# Reading mutations in a minibinder against a cell wall hydrolase

A surface that mixes aromatic rings, charged side chains and exposed backbone poses a problem of balance. A binder can gain by covering the rings, but any polar group it buries loses contact with water and needs a new partner. This site on a cell wall hydrolase posed that problem for a 75-residue minibinder.

Target sequence: MSKLLPVLLLSLVLLSSCSAKPETESIEPTELPVFEVTTPEPTPTVPLWSEEEVDVLAKMVWGEARGVPSDTEKAACVWCALNRVDHGYGSITTVVTAPYQFIGYDADNPIDDEIKALCEDVLTRWYAEKDGETNTGRVLPSDYLWFSGDGKHNYFRNAYKGGETWDWSLPSPYET

Starting binder sequence: QLFLGFSPISKAQLRSKSTAELEKARRKARAFLEEMANKPPLSPRDPPVEHLAEEEEIDFAKSYLAMVEDVLAER

Co-folded model of the target and the binder:
Amino acid sequence: MSKLLPVLLLSLVLLSSCSAKPETESIEPTELPVFEVTTPEPTPTVPLWSEEEVDVLAKMVWGEARGVPSDTEKAACVWCALNRVDHGYGSITTVVTAPYQFIGYDADNPIDDEIKALCEDVLTRWYAEKDGETNTGRVLPSDYLWFSGDGKHNYFRNAYKGGETWDWSLPSPYET
Amino acid sequence: QLFLGFSPISKAQLRSKSTAELEKARRKARAFLEEMANKPPLSPRDPPVEHLAEEEEIDFAKSYLAMVEDVLAER
Repeated sequence: MSKLLPVLLLSLVLLSSCSAKPETESIEPTELPVFEVTTPEPTPTVPLWSEEEVDVLAKMVWGEARGVPSDTEKAACVWCALNRVDHGYGSITTVVTAPYQFIGYDADNPIDDEIKALCEDVLTRWYAEKDGETNTGRVLPSDYLWFSGDGKHNYFRNAYKGGETWDWSLPSPYET
Repeated sequence: QLFLGFSPISKAQLRSKSTAELEKARRKARAFLEEMANKPPLSPRDPPVEHLAEEEEIDFAKSYLAMVEDVLAER
């Protein structure tokens, strides 16, 4: 799916004048393909996700990782849930609320503002991948769907049984 | 192999819960497993991911229940 919408094609989708065409320079004396210059991808103000979806993720991260100091590890919890969405386990809400899969989740968990902002950052990167972007700052590979924790760290795995524990070898946008 | 075999919660986290909370968690996990045992099985034609998700839910519920029961037995 994301491969059907490369970044360039999405730019064209946002350019209402484009089923894209070559230059539009003809019409205006000075306009020259107005679509040039900066690619004015207007920053969309329309959210790509619902408030429920980000709130559910924030409550999950709070329950699973609030004591984990690393933003990279917190982000990995979000990526783990999104990887399950990509693998057909269901919507974000279905994945997070599936029985016994994210035991730290509770609907009454608080929404911490910093955690919510992190969830929004990860969602932005995830949707960029669906649009065909690479190097989005993903911190957990797409086949890591499982994790367990000890209250200080979470350990992510790429198979339900067996497999490998993630070794944090991807660059993290949360670490300087 | 490197699979840990447990739910995403540890016994240490369970030990911090009250006996009443653990007894409620035990009742809920037992009820869930009974419900799953009594429901009709998925068709072989249902998507493989649905079979996997159901297996994961059952296995994690069993692991969680076993940990809750172990912690309750310590008390």

The binder met the target through an N-terminal loop and three helices. All structures were predicted, and every effect on binding came from a computed score for the interface rather than an experiment. Each mutant was made from the best design so far and compared with it.

## F60->G

Binder F60, in helix 3, lay against target Q101, W146 and Y160. The mutation to glycine removed its side chain entirely.

The mutant scored above the starting design and became the best design so far, so G60 was carried forward. Glycine only grazed target Y100 and Q101, but binder E56 gained a backbone hydrogen bond with Q101. The ring may have been crowding the interface and keeping its neighbors from settling in.

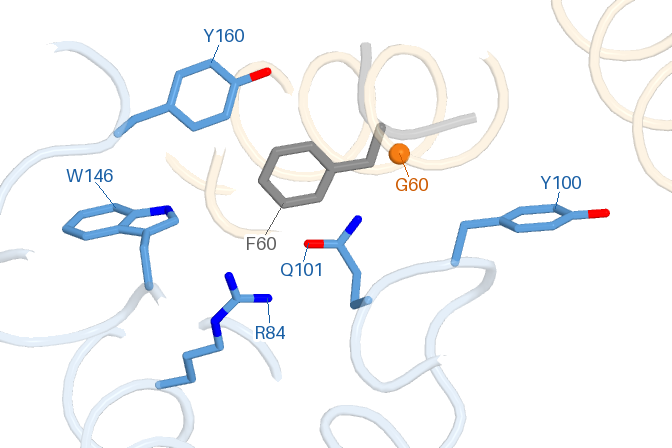
F60->G beside target Q101, W146 and Y160, with the old side chain in gray, the new residue in orange and target residues in blue. In every panel, a dashed line is a polar contact in that particular model; the text counts only contacts that most of the models share.

## F6->Q and P8->L

In the binder's loop, F6 brushed target Y100, Q101 and F147, while P8 rested on target E64, F147 and G149. They became glutamine and leucine.

This pair scored about level with the best design so far and was not kept. Q6 made a backbone-to-backbone hydrogen bond with target F147, while L8 had only faint contact with target E64 and G149. A gain at one position may have offset a loss at the other.

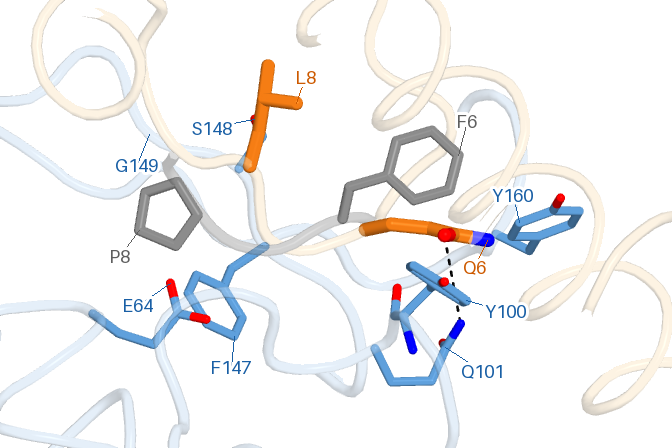
F6->Q and P8->L with target E64, Y100, Q101, F147 and G149.

## Q13->W and A29->I

Binder Q13, in helix 1, just reached target G151. A29, in helix 2, sat against target Y100 and made a backbone hydrogen bond with it. Both were enlarged, to tryptophan and isoleucine.

The result scored below the best design so far. In a different pose, W13 hydrogen-bonded to the backbone of target E64 and lay across E64, I103, G104, G149 and D150, while I29 hardly met target Y100. The new contacts apparently did not repay the rearrangement, though neither mutation could be blamed alone.

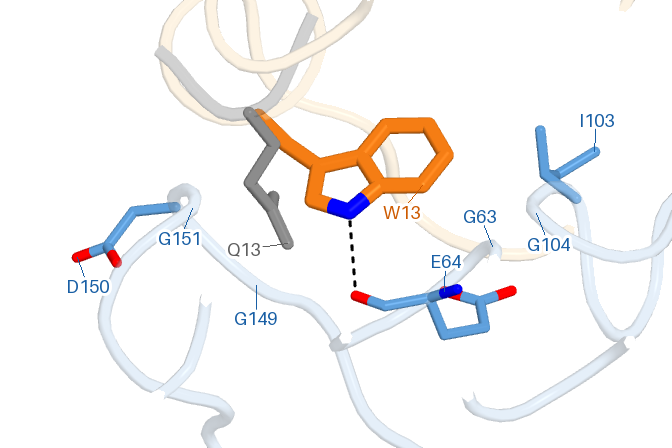
Q13->W near target E64, I103, G104, G149 and D150, with the old binder overlaid on the new pose.

## A29->Y and E55->Y

Tyrosine replaced both binder A29, the neighbor of target Y100, and E55 in helix 3, which leaned on target Y160 and formed a salt bridge with target K161.

The mutant scored far below the best design so far, and no reliable pose emerged. A large ring may not have fitted where alanine approached Y100 so closely, which would agree with the isoleucine mutant. Losing the charge at position 55 could also have contributed.

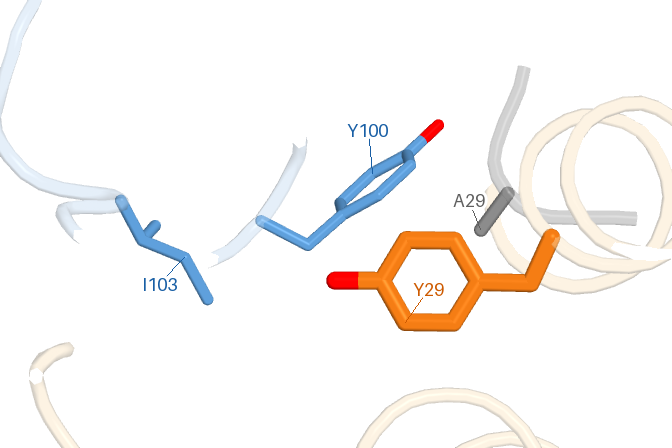
A29->Y with target Y100 and I103.

## E56->N and A61->Y

In helix 3, binder E56 hydrogen-bonded to target Y89 and W146, made a backbone hydrogen bond with Q101, and lay against Y89 and Y160. Binder A61 touched target Y100. They became asparagine and tyrosine.

Together they scored far below the best design so far, leaving the binder's placement uncertain. The shorter, neutral asparagine probably could not reach all of glutamate's partners, and tyrosine may have collided with target Y100.

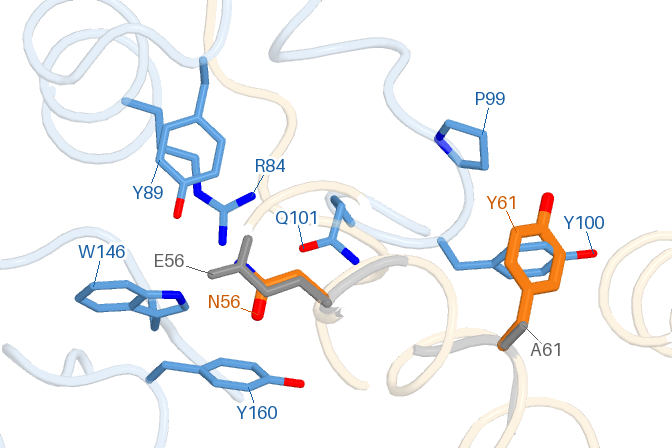
E56->N and A61->Y overlaid on the earlier pose, with target R84, Y89, Y100 and W146.

## P8->H and F32->L

Histidine replaced binder P8, which contacted target E64, F147 and G149. Leucine replaced F32 in helix 2, which covered target P99 and Y100.

This combination scored below the best design so far. H8 only skimmed target I103 and G149. L32 still met P99 and Y100, but binder A29 no longer nestled against Y100. Looser packing in either the loop or helix 2 could explain the drop.

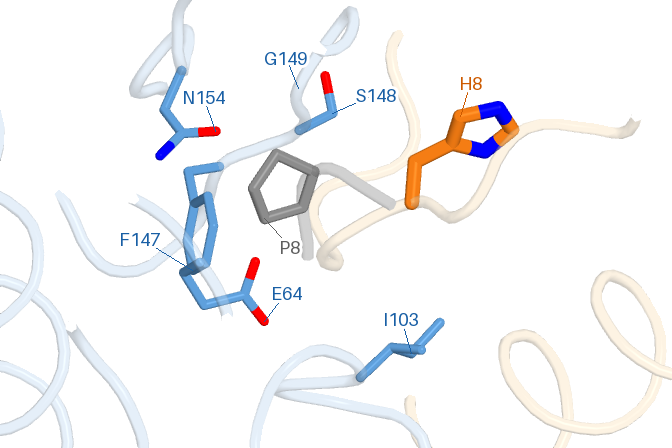
P8->H with target E64, I103, F147 and G149.

## G5->N

Binder G5, in the loop, made light contact with target R84, Q101, W146, F147 and Y160. Asparagine gave this position a polar side chain.

On its own, the mutation scored far below the best design so far, with no dependable model of the complex. Glycine probably occupied a spot too tight for a side chain, or allowed a backbone bend that the loop needed. Light contact did not necessarily mean spare room.

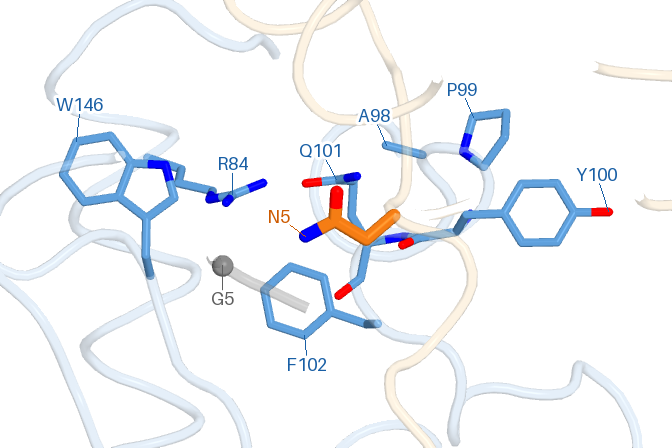
G5->N overlaid on the earlier pose, among target R84, Y100, Q101, F102 and W146.

## L4->G and P8->G

Binder L4 lay on target Y160, and P8 on target E64, F147 and G149. Both loop residues became glycine.

The double mutant scored far below the best design so far and could not be placed with confidence. Removing leucine's nonpolar surface may have been costly, and new glycines near binder G5 may have left the loop too flexible. The pair did not reveal what either mutation would do alone.

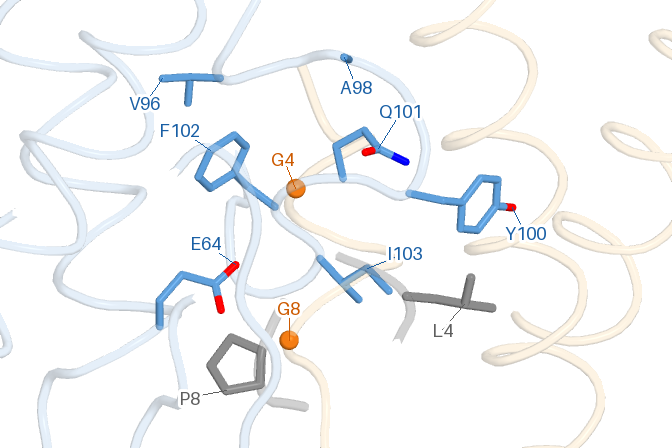
L4->G and P8->G overlaid on the earlier pose, with target E64, Y100, Q101 and I103.

## I9->R

Binder I9 made a nonpolar contact from the loop to target I103. Arginine put a long, positively charged side chain in its place.

The score fell far below that of the best design so far, and the pose was unresolved. A likely reason was that a charged group is a poor partner for the hydrocarbon side chain of I103.

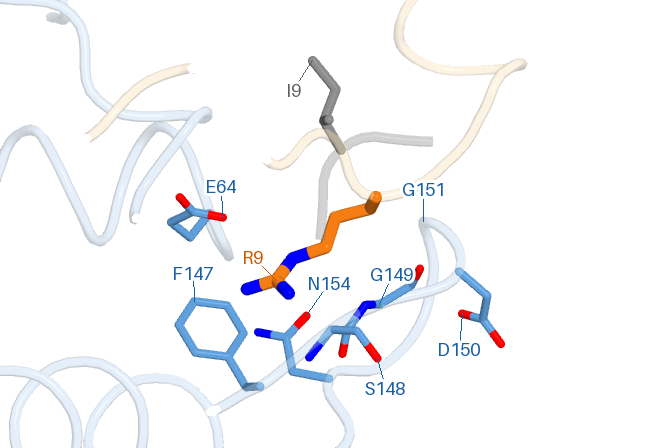
I9->R overlaid on the earlier pose, near target E64, F147, G149 and D150.

## F3->W

Binder F3, early in the loop, rested against target W146, F147, S148 and R157. Tryptophan enlarged its aromatic surface.

The mutant scored roughly even with the best design so far, and F3 stayed. W3 kept the contacts with target F147 and S148 but not the others, suggesting that the exact packing here mattered little.

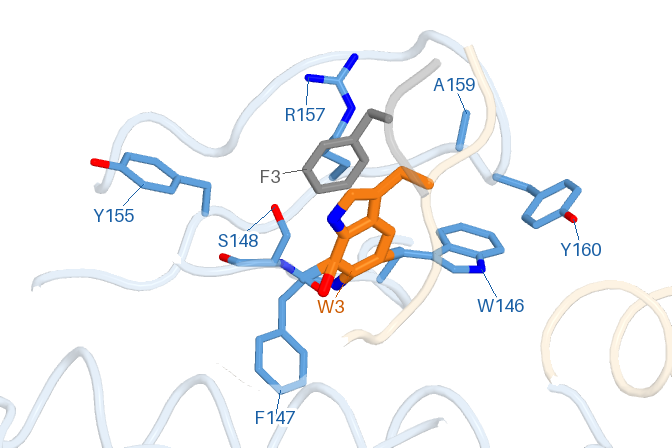
F3->W with target W146, F147, S148 and R157.

## E55->Q and E57->T

In helix 3, binder E55 touched target Y160 and paired with K161, while binder E57 lay against target P99 and Q101. Glutamine and threonine removed both negative charges.

This mutant scored far below the best design so far. Q55 had no stable target contact, T57 met target Y100, and the pose shifted. Binder F3 traded target R157 for P99, and binder L4 reached target R84 and Y89. Binder P8 and A29 lost their packing against target F147 and Y100, respectively. One or both glutamates probably helped align the whole binder.

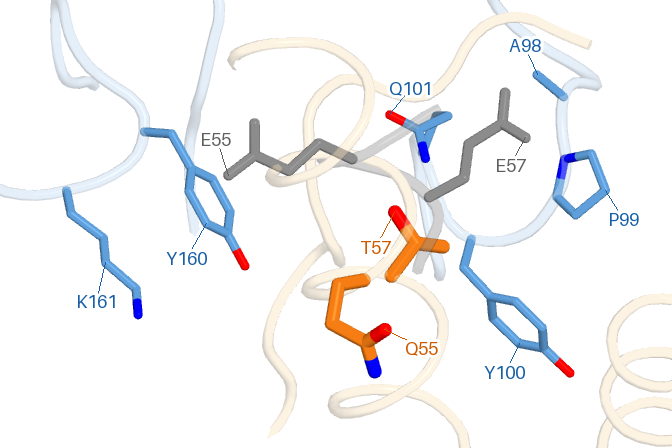
E55->Q and E57->T with target P99, Y100, Q101, Y160 and K161.

## Y64->Q

Binder Y64, in helix 3, spanned target Y100 and I103. Glutamine preserved an ability to hydrogen-bond but removed the ring.

The change scored far below the best design so far and yielded no trustworthy pose. This patch seemed to need a broad, largely nonpolar face, which a flexible amide could not supply.

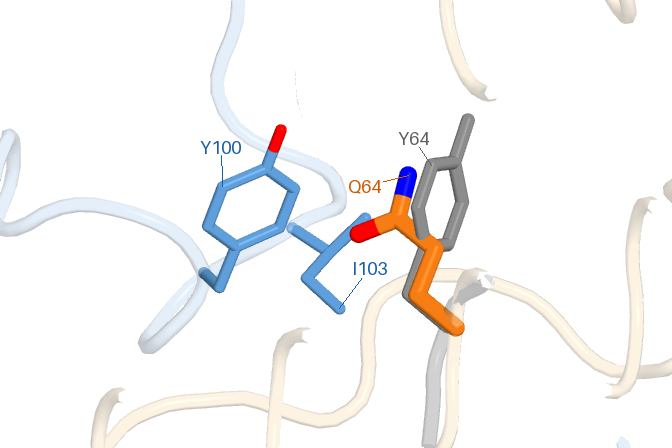
Y64->Q overlaid on the earlier pose, beside target Y100 and I103.

## E56->R

Arginine reversed the charge of binder E56, whose target partners were Y89, Q101, W146 and Y160.

The reversal scored below the best design so far. R56 retained the backbone hydrogen bond with Q101 and the contact with Y160, but lost the hydrogen bonds to Y89 and W146. Binder E55 also came away from Y160. Glutamate can accept hydrogen bonds from a tyrosine hydroxyl and a tryptophan NH, whereas arginine's side chain is a donor, which likely explained the loss.

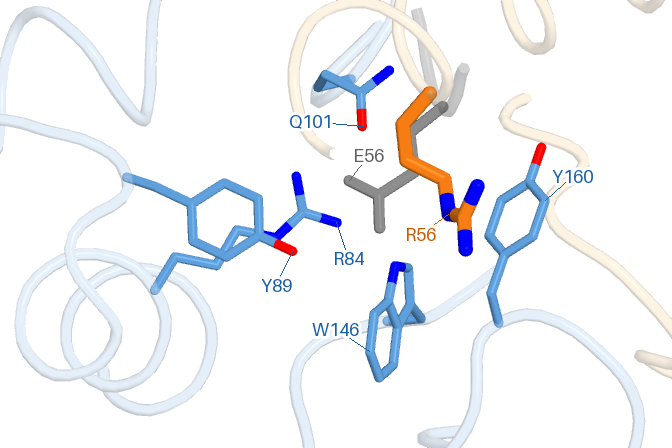
E56->R with target R84, Y89, Q101, W146 and Y160.

## F6->N and I9->V

Asparagine replaced binder F6, with its glancing contacts to target Y100, Q101 and F147. Valine shortened binder I9, the partner of target I103.

The pair scored about the same as the best design so far and was set aside. N6 tucked against target F102, W146 and F147 and hydrogen-bonded to the backbone of L145 and F147. V9 still touched I103. The new bonds may have merely repaid the cost of burying an amide, or the smaller valine may have canceled a gain.

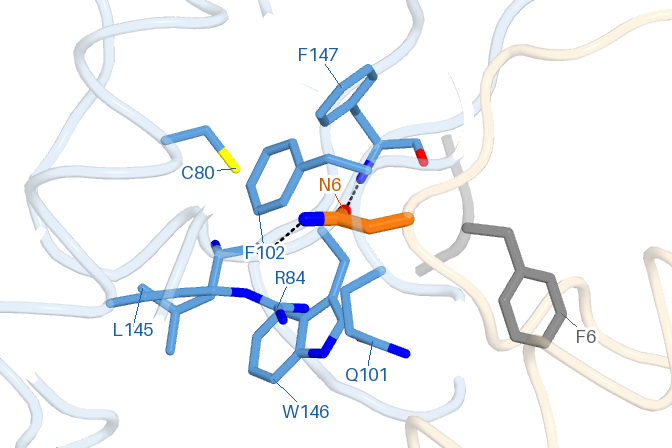
F6->N with target F102, L145, W146 and F147.

## F3->A and D59->G

Binder F3 contacted target W146, F147, S148 and R157, and D59 in helix 3 hydrogen-bonded to target Y160. They were trimmed to alanine and glycine.

The mutant scored neither clearly above nor below the best design so far, which stayed unchanged. A3 had no persistent contact, and G59 scarcely reached Y160. Both original side chains therefore appeared dispensable, despite their visible interactions.

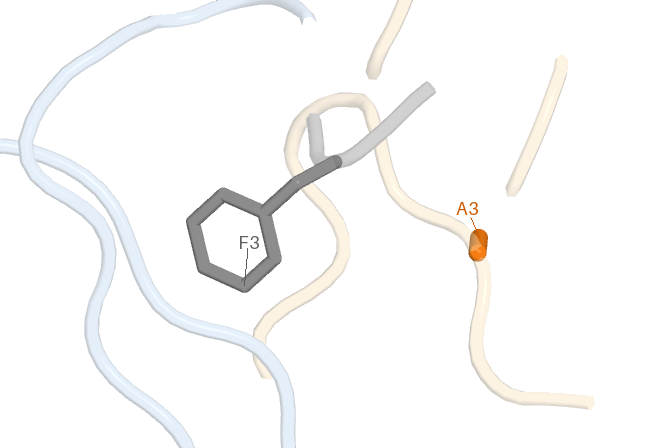
F3->A, with the old binder overlaid on the new pose.

## F6->N and P8->G

Binder F6, lightly touching target Y100, Q101 and F147, became asparagine. P8, seated on target E64, F147 and G149, became glycine.

This mutant scored above the best design so far, and both mutations were kept. N6 fitted against target Q101, W146 and F147 and hydrogen-bonded to the F147 backbone, while G8 made a backbone hydrogen bond with target E64. Binder S7 gained a backbone-to-backbone bond with target G149, binder I9 reached target G104, and binder F3 left target R157.

Unlike proline, glycine has a backbone NH and wide conformational freedom, which may have let the loop pair more closely with the target. Neither mutation had raised the score with its earlier partner, so they may have cooperated here, or those partners may have masked a benefit.

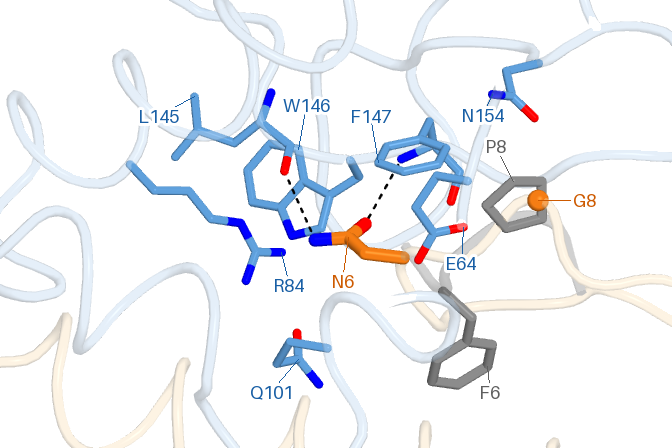
F6->N and P8->G with target E64, Q101, W146 and F147.

## The design carrying F6->N, P8->G and F60->G

The best design overall combined these three mutations. It scored far above the starting design, and its interface was predicted with confidence.

Final binder sequence: QLFLGNSGISKAQLRSKSTAELEKARRKARAFLEEMANKPPLSPRDPPVEHLAEEEEIDGAKSYLAMVEDVLAER

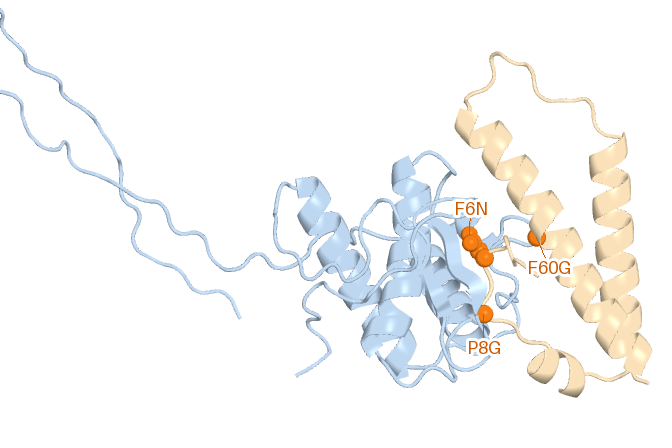
The whole final complex, with the target in pale blue, the binder in pale orange, and F6->N, P8->G and F60->G as orange spheres.

## What this target wanted from a binder

In the binder's loop, the predictions favored close hydrogen bonding to target E64 and the backbone of F147 and G149, supplied by N6, S7 and G8 together. They also favored glycine at position 5 and a branched nonpolar residue at position 9, facing target I103. Binder L4 seemed worth keeping, although it was never changed alone.

In the helices, they favored glutamate at position 56, which in the final model hydrogen-bonded to target Y89 and W146 and formed a salt bridge with R84. Nearby, glycine was preferred to phenylalanine at position 60, and the binder's E55 and E57 to the neutral pair tried. Around target Y100, the favored arrangement combined aromatic F32 and Y64 with small A29 and A61, though only Y64 was tested by itself. Binder positions 3 and 59 were tolerant.

For predicted binding, the clearest changes to avoid were asparagine at position 5, a positive charge at 9 or 56, and exchanging the ring at 64 for an amide. Paired mutations also argued against bulk at 29 or 61, neutralizing both 55 and 57, and placing glycine at both 4 and 8.